Designing a nanobody against Aec77

The target, Aec77 from Gammaproteobacteria: MKVTRTDLHRCYSPISFTVIRTTTLTGIRCSTAHITETDNAWLYSLSHQTSDFGESEWIHFTGSGYLLRTDAWSYPVLRLKRLGLSKMFRRLVVTLIRRYGVSLIHLDASAECLPGLPTFNW

The starting nanobody, numbered sequentially along its chain: EVQLVESGGGLVQPGRSLTLSCAASGFTLSDYVMGWYRQAPGKQRELVAAISSGGASYADSVKGRFTISRDNAKNSIYLQMNSLRPEDTALYYCAAQPARRMEAYWGQGTQVTVSS

Folding the sequences together gives this model.
Amino acid sequence: MKVTRTDLHRCYSPISFTVIRTTTLTGIRCSTAHITETDNAWLYSLSHQTSDFGESEWIHFTGSGYLLRTDAWSYPVLRLKRLGLSKMFRRLVVTLIRRYGVSLIHLDASAECLPGLPTFNW
Amino acid sequence: EVQLVESGGGLVQPGRSLTLSCAASGFTLSDYVMGWYRQAPGKQRELVAAISSGGASYADSVKGRFTISRDNAKNSIYLQMNSLRPEDTALYYCAAQPARRMEAYWGQGTQVTVSS
């Protein structure tokens, strides 16, 4: 599923993302400005843990951000809480899943901000 | 030249306390997210505590026992470790993550061993 918006705000419309496969992954790309610098430290730590089966398969470090699979667990909010991610981060993830119907979130330092979502100056 | 130097590790008995220190030079640590990581033998390195201008956060395994603090005048962070357990045995690293960058600077580590 592709998610696009017009450029009407301080943050641009989200980048369109299309998955064309027999296995469907729908995703959204947005700025790391939507997370706090402390949550970035936790995501960085979690994305650099290899051989911890299951835990590492949900997050991948991309050099300029992270790829997050939101369908890796039955209870993603509870899992993120147990991993040390803030309420604000968990709310972001829930919002992206509900508003855009995505199973893949690409956080990237060079990506556009999404309209109507909090940003953090870091 | 950026440097992070950890100190305060040692051998302690279970239930005792230690304070780790990390002195930063070559940068002003208040501009960074500062963290304590640990790596136990045979385990992956894990973040246990982080501190920024927005406050401190902790891994579940250390909440209520460990406290991270910052002293900007001494350009240092600390980790107060109370009620130590054998599973806290690890090499402890200080780390600094610059704003708007994904890479962190690392210290050399200080060993904490909790054993009878």
């Amino acid at each position: 599923m592709k998610v696009t918006r017009t450029d009407l705000h301080r943050c641009y419309s989200p980048i369109s993302f299309t998955v064309i496969r027999t296995t469907t992954l729908t995703g959204i790309r947005c700025s790391t400005a939507h997370i706090t610098e402390t949550d970035n430290a936790w995501l960085y730590s979690l994305s650099h843990q290899t051989s911890d089966f299951g835990e590492s398969e949900w997050i991948h470090f991309t050099g300029s951000g992270y790829l997050l699979r939101t369908d890796a667990w039955s209870y993603p909010v509870l899992r993120l809480k147990r991993l040390g991610l803030s309420k604000m981060f968990r709310r972001l993830v829930v919002t992206l899943i509900r508003r855009y119907g995505v199973s893949l979130i690409h956080l990237d330092a060079s990506a556009e901000c999404l309209p109507g979502l909090p940003t953090f100056n870091w | 030249e950026v440097q992070l130097v950890e100190s305060g590790g040692g051998l302690v008995q279970p239930g005792r306390s230690l304070t780790l220190s990390c002195a930063a030079s070559g940068f002003t640590l208040s501009d960074y997210v500062m963290g304590w990581y640990r790596q136990a033998p045979g385990k992956q390195r894990e973040l246990v505590a982080a501190i920024s201008s927005g406050g401190a956060s902790y891994a579940d395994s250390v909440k209520g026992r460990f406290t991270i603090s910052r002293d900007n005048a001494k350009n240092s962070i600390y980790l107060q470790m109370n009620s130590l357990r054998p599973e806290d045995t690890a090499l402890y690293y200080c780390a600094a993550q610059p704003a708007r960058r994904m890479e962190a600077y690392w210290g050399q580590g200080t060993q904490v061993t909790v054993s009878s």

All structures and binding outcomes here come from computation, not measurement.

1. What happens when the binder has histidine in place of Ser52, asparagine in place of Ser57 and isoleucine in place of Ala59, all in CDR2? Result: predicted affinity decreases sharply. In the parent, here the starting design, Ser52 hydrogen-bonds to target Thr38, while Ser57 and Ala59 lie against target Trp42. Larger side chains may crowd this surface, but the candidate cannot be placed reliably, so the cause is uncertain.

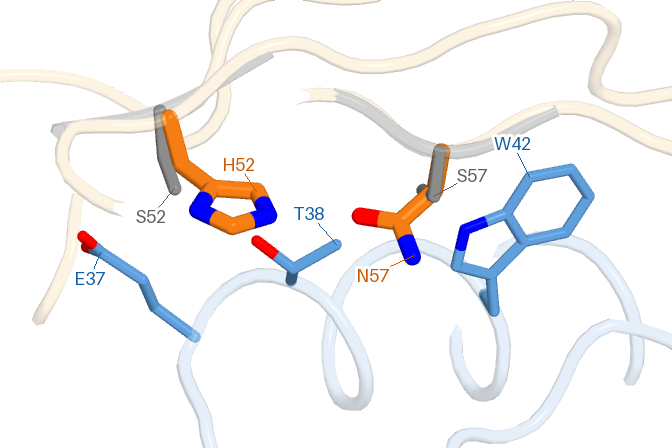
Histidine in place of Ser52 and asparagine in place of Ser57 are overlaid on the parent's pose, with old side chains gray, new ones orange and target Glu37, Thr38 and Trp42 blue. These views use one predicted model apiece and draw its polar contacts as dashes; the text goes by what most predictions agree on, which may be fewer bonds.

2. What about glycine in place of Ser52, alone? Result: this is predicted to improve binding, and the candidate becomes the parent. Glycine gives up serine's packing against target Glu37 and its bond to Thr38, but binder Ser53 gains side-chain and backbone hydrogen bonds to Glu37. A smaller, more flexible residue may let the loop settle better.

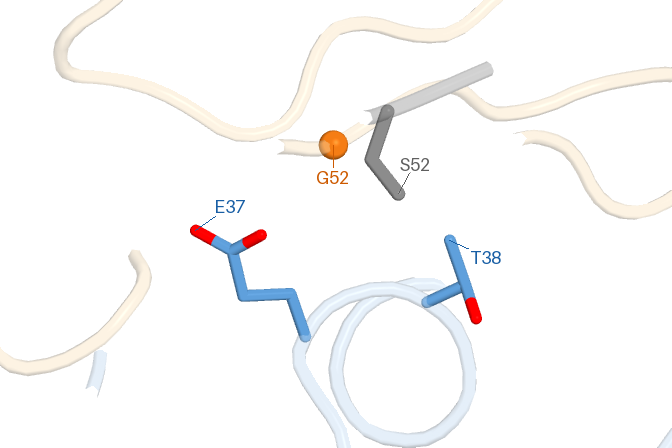
Glycine in place of Ser52 is shown with target Glu37 and Thr38.

3. How does the binder fare with glycine in place of Ser57 and, in CDR3, arginine in place of Ala104? Result: it is expected to be a weaker binder, so the parent stays. Arg104 reaches target Tyr44, but Gly57 lacks the hydroxyl that bonded to target Trp42. That loss may outweigh the new contact.

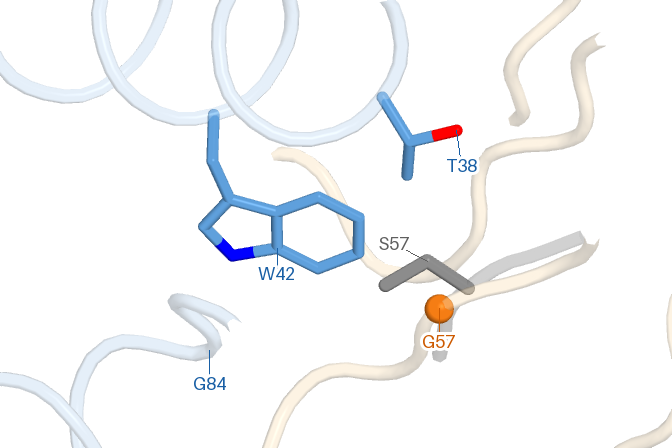
Glycine in place of Ser57 is shown with target Thr38, Trp42 and Gly84.

4. What follows from glutamate in place of Gly54 in CDR2, with phenylalanine in place of both Gln97 and Met102 in CDR3? Result: predicted affinity increases, and all three edits carry forward. Met102 touched target Gly63; in a shifted pose, Phe102 meets a broad patch including target Tyr44, Phe61 and Tyr66, aromatic neighbours that plausibly suit its ring. Phe97 keeps the contact with target Ala41, and Glu54 only grazes target Thr36. The edits' separate shares are unknown.

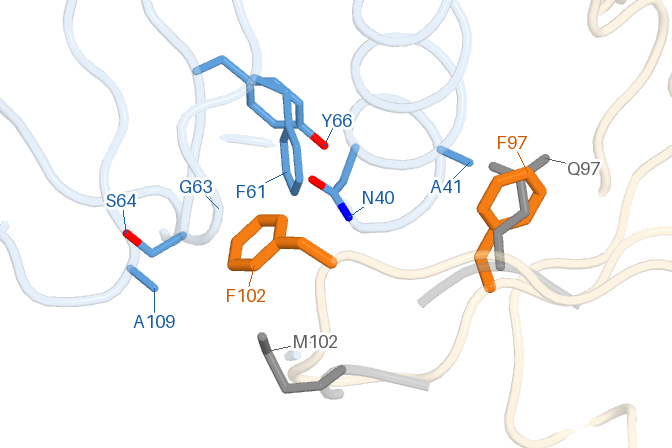
Phenylalanine in place of Gln97 and Met102 is shown near target Ala41, Phe61 and Tyr66, with the old binder overlaid on the new pose.

5. On this new parent, what do glycine in place of Ser57 and arginine in place of Ala104 do? Result: the pair is again expected to reduce affinity and is dropped. The hydrogen bond to target Trp42 disappears, and Arg104 fails to keep alanine's contact with target Tyr44. The pose also shifts, drawing Phe102 off target Thr32, Asn40 and Phe61. The lost Trp42 bond, shared with candidate 3, is a likely contributor.

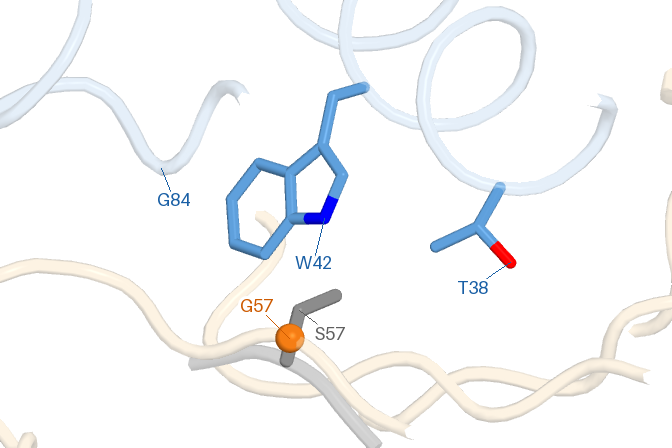
Glycine in place of Ser57 appears beside target Thr38, Trp42 and Gly84.

6. What if arginine in place of Ala104 comes with glutamate in place of Pro98, also in CDR3? Result: the candidate is expected to be a much stronger binder and becomes the parent. Arg104 rests on target Tyr44, as alanine did, and neither residue at position 98 holds a lasting contact. Binder Val33 gains target Ala41 and Phe97 gains target Asn40, while Phe102 loses some neighbours. These contacts do not explain so large a gain, though removing proline may relax the loop. The outcome also casts more suspicion on Gly57 in candidates 3 and 5.

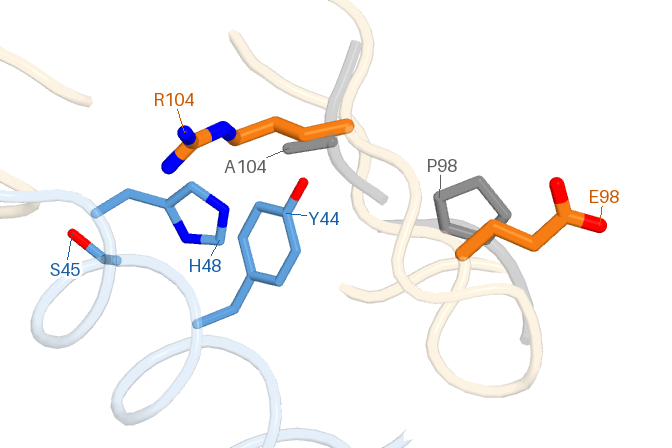
Arginine in place of Ala104 and glutamate in place of Pro98 are shown with target Tyr44, Ser45 and His48.

7. What comes of asparagine in place of Val33 in CDR1, leucine in place of Phe97 and isoleucine in place of Arg104? Result: they are predicted to impair binding severely, and none is kept. Val33 covered target Glu37, Thr38 and Ala41, whereas asparagine retains only Glu37. Leu97 loses target Asn40, while Ile104 still meets target Tyr44. Thinner packing along this target helix is a plausible cause.

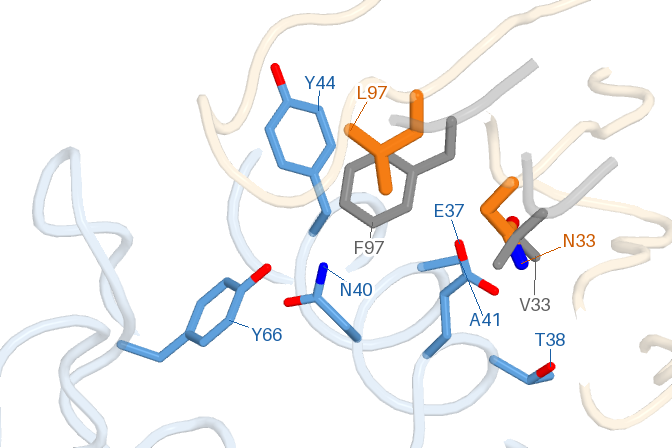
Asparagine in place of Val33 and leucine in place of Phe97 are shown with target Glu37, Asn40, Ala41 and Tyr44.

8. What is the effect of tyrosine in place of Ile51, in CDR2? Result: predicted affinity is about the same, and the parent stays. Isoleucine only brushes target Thr38 and tyrosine finds no stable partner, so there seems little to gain or lose.

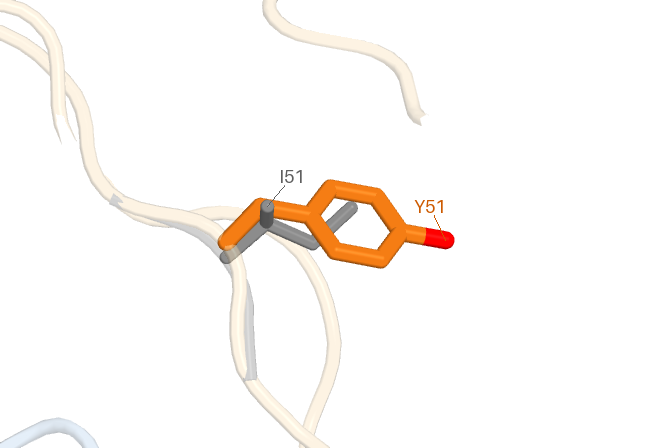
Tyrosine in place of Ile51 is shown with no target residue close enough to draw.

9. How about asparagine in place of Val33, with isoleucine in place of both Phe97 and Arg104? Result: this is expected to be a much weaker binder and is set aside. Asn33 hydrogen-bonds to the backbone of target Glu37 but leaves Thr38 and Ala41. Ile97 loses target Asn40 and Ala41, although both isoleucines touch Tyr44. The added hydrogen bond apparently cannot repay the lost packing.

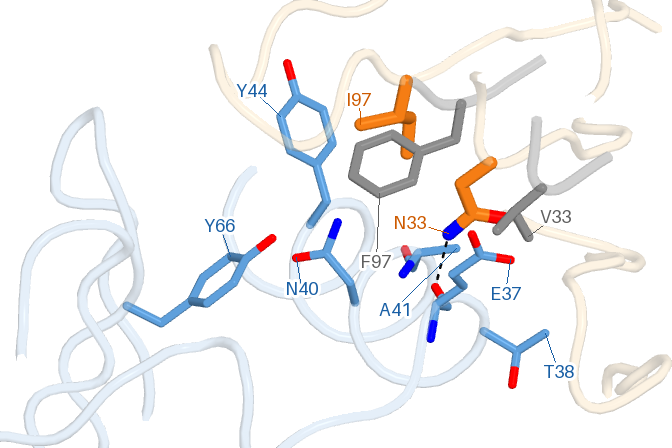
Asparagine in place of Val33 and isoleucine in place of Phe97 are shown with target Glu37, Asn40, Ala41 and Tyr44.

10. What does glutamate in place of Arg100, in CDR3, do? Result: predicted affinity decreases, so arginine stays. Arg100 lies against target Trp122 and hydrogen-bonds to its backbone, whereas the shorter glutamate hardly reaches it. Trp122 ends the chain shown, so its terminal carboxylate might also repel an acid.

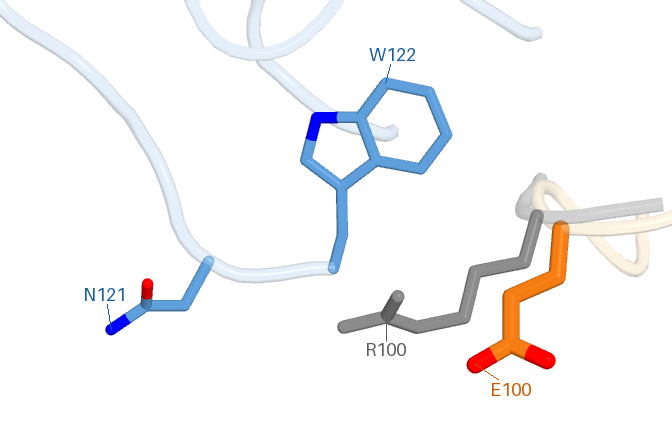
Glutamate in place of Arg100 is shown with target Asn121 and Trp122.

11. What happens with glycine in place of Glu54, threonine in place of Phe97 and alanine in place of Arg104? Result: the edits are expected to reduce affinity greatly and are discarded. Gly54 removes a negative charge near target Glu37, but also the packing against Thr36 and a hydrogen bond to Thr38. Thr97 and Ala104 merely skim target Ala41 and Tyr44, respectively. All three sites lose contact, so none can be singled out.

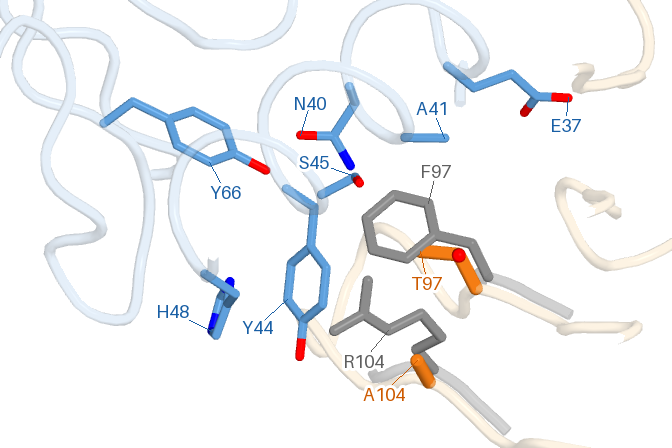
Threonine in place of Phe97 and alanine in place of Arg104 are shown with target Asn40, Ala41 and Tyr44.

12. What about tyrosine in place of Ser53, in CDR2? Result: binding is predicted to be essentially unchanged, and the parent remains. Serine's hydrogen bond to target Glu37 goes, and the ring makes no lasting contact in return. That bond therefore appears dispensable in this parent.

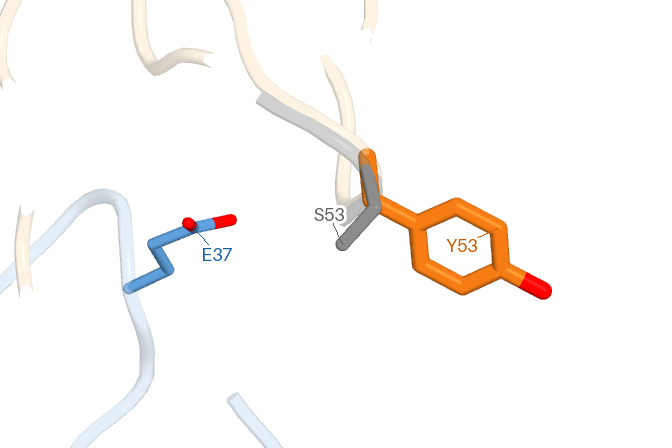
Tyrosine in place of Ser53 is shown with target Glu37.

13. How do leucine in place of Phe97 and alanine in place of Phe102 fare? Result: predicted affinity decreases steeply, and both phenylalanines stay. Leu97 holds only target Ala41. Ala102 still touches target Tyr44 but loses the backbone hydrogen bond to it, along with Asn40, Phe61, Ser64, Gly65 and Tyr66, and the pose shifts. A methyl group probably cannot fill the space the ring occupied.

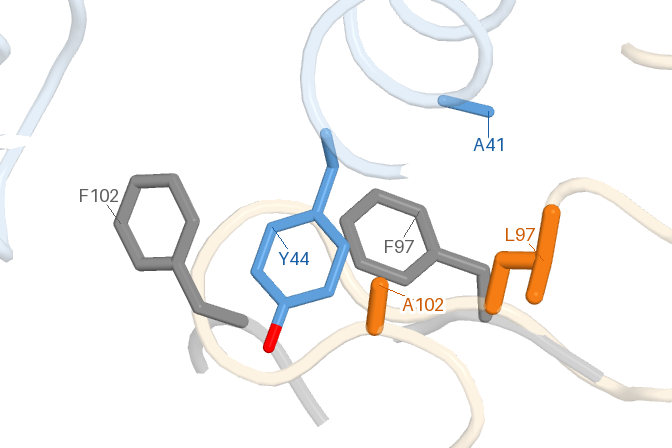
Leucine in place of Phe97 and alanine in place of Phe102 are shown near target Ala41 and Tyr44, with the old binder overlaid on the new pose.

14. What follows from arginine in place of Ser57, tyrosine in place of Arg100 and serine in place of Arg104? Result: the combination is predicted to impair binding and is not kept. Arg57 gains a salt bridge to target Asp39 and a bond to the Gly84 backbone, but lacks serine's bond to Trp42. Tyr100 touches target Trp122 without the former hydrogen bond, and Ser104 scarcely reaches target Tyr44. Together these losses seem to outweigh the new interactions.

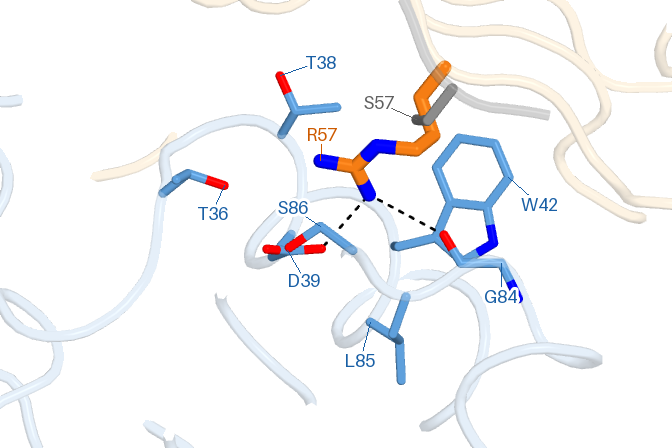
Arginine in place of Ser57 is shown with target Asp39, Trp42 and Gly84.

15. What does histidine in place of Ile51 do? Result: affinity is expected to stay much the same, so the parent stands. The faint contact with target Thr38 vanishes, as it did with tyrosine, again suggesting a peripheral position.

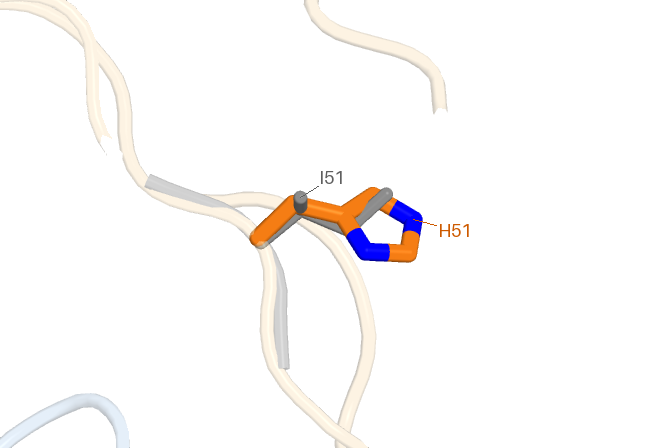
Histidine in place of Ile51 is shown with no target residue close enough to draw.

16. What comes of histidine in place of Ser53 and valine in place of Phe97? Result: the candidate is expected to be a far weaker binder and is dropped. His53 loses the bond to target Glu37. Val97 only grazes target Ala41, where phenylalanine spanned Asn40, Ala41 and Tyr44, and binder Ala99 loses its backbone bond to Asn40. Since position 53 tolerates tyrosine, the missing ring at 97 is the likelier cause.

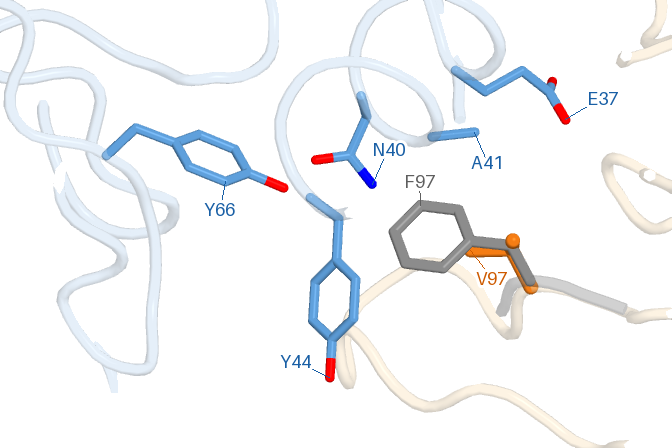
Valine in place of Phe97 is shown with target Asn40, Ala41 and Tyr44.

The best design overall is candidate 6, predicted to bind far more strongly than the starting nanobody. It carries Gly52, Glu54, Phe97, Glu98, Phe102 and Arg104.

Its sequence: EVQLVESGGGLVQPGRSLTLSCAASGFTLSDYVMGWYRQAPGKQRELVAAIGSEGASYADSVKGRFTISRDNAKNSIYLQMNSLRPEDTALYYCAAFEARRFERYWGQGTQVTVSS

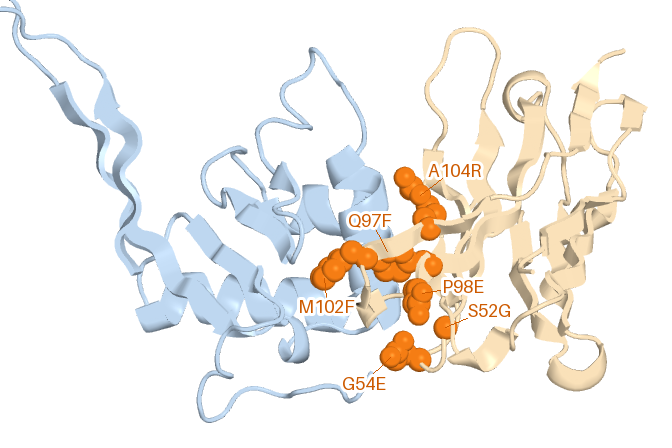
The whole final complex is shown with the target pale blue, the binder pale orange and the side chains that differ from the start as orange spheres.

Against Aec77, the predictions favor aromatic bulk in CDR3. Binder Phe97 lies along the target helix at Asn40, Ala41 and Tyr44, while Phe102 reaches the adjoining patch around target Phe61 and Tyr66. Every candidate that replaces Phe97 with something smaller is predicted to bind far more weakly, although each carries other edits too. Arginine is favored over glutamate at binder position 100, facing target Trp122. Glu98 and Arg104 are favored as a pair, for reasons the contacts leave open.

Around this core, the predictions favor a compact hydrophobic residue, valine, at binder position 33, glycine at 52, and serine at 57 to hydrogen-bond with target Trp42. Of these, only the glycine is tested alone. The binder's framework also takes part, though it is never edited: Tyr37 and Leu47 meet target Ser45, and Gln44 bonds to target Thr50.

The predictions argue against shrinking the two rings, placing an acid at 100, removing the hydroxyl at 57, or enlarging 52, 57 and 59 together. Rings at 51 or 53 bring no expected gain, and a new hydrogen bond or salt bridge need not help when established contacts are lost along with it.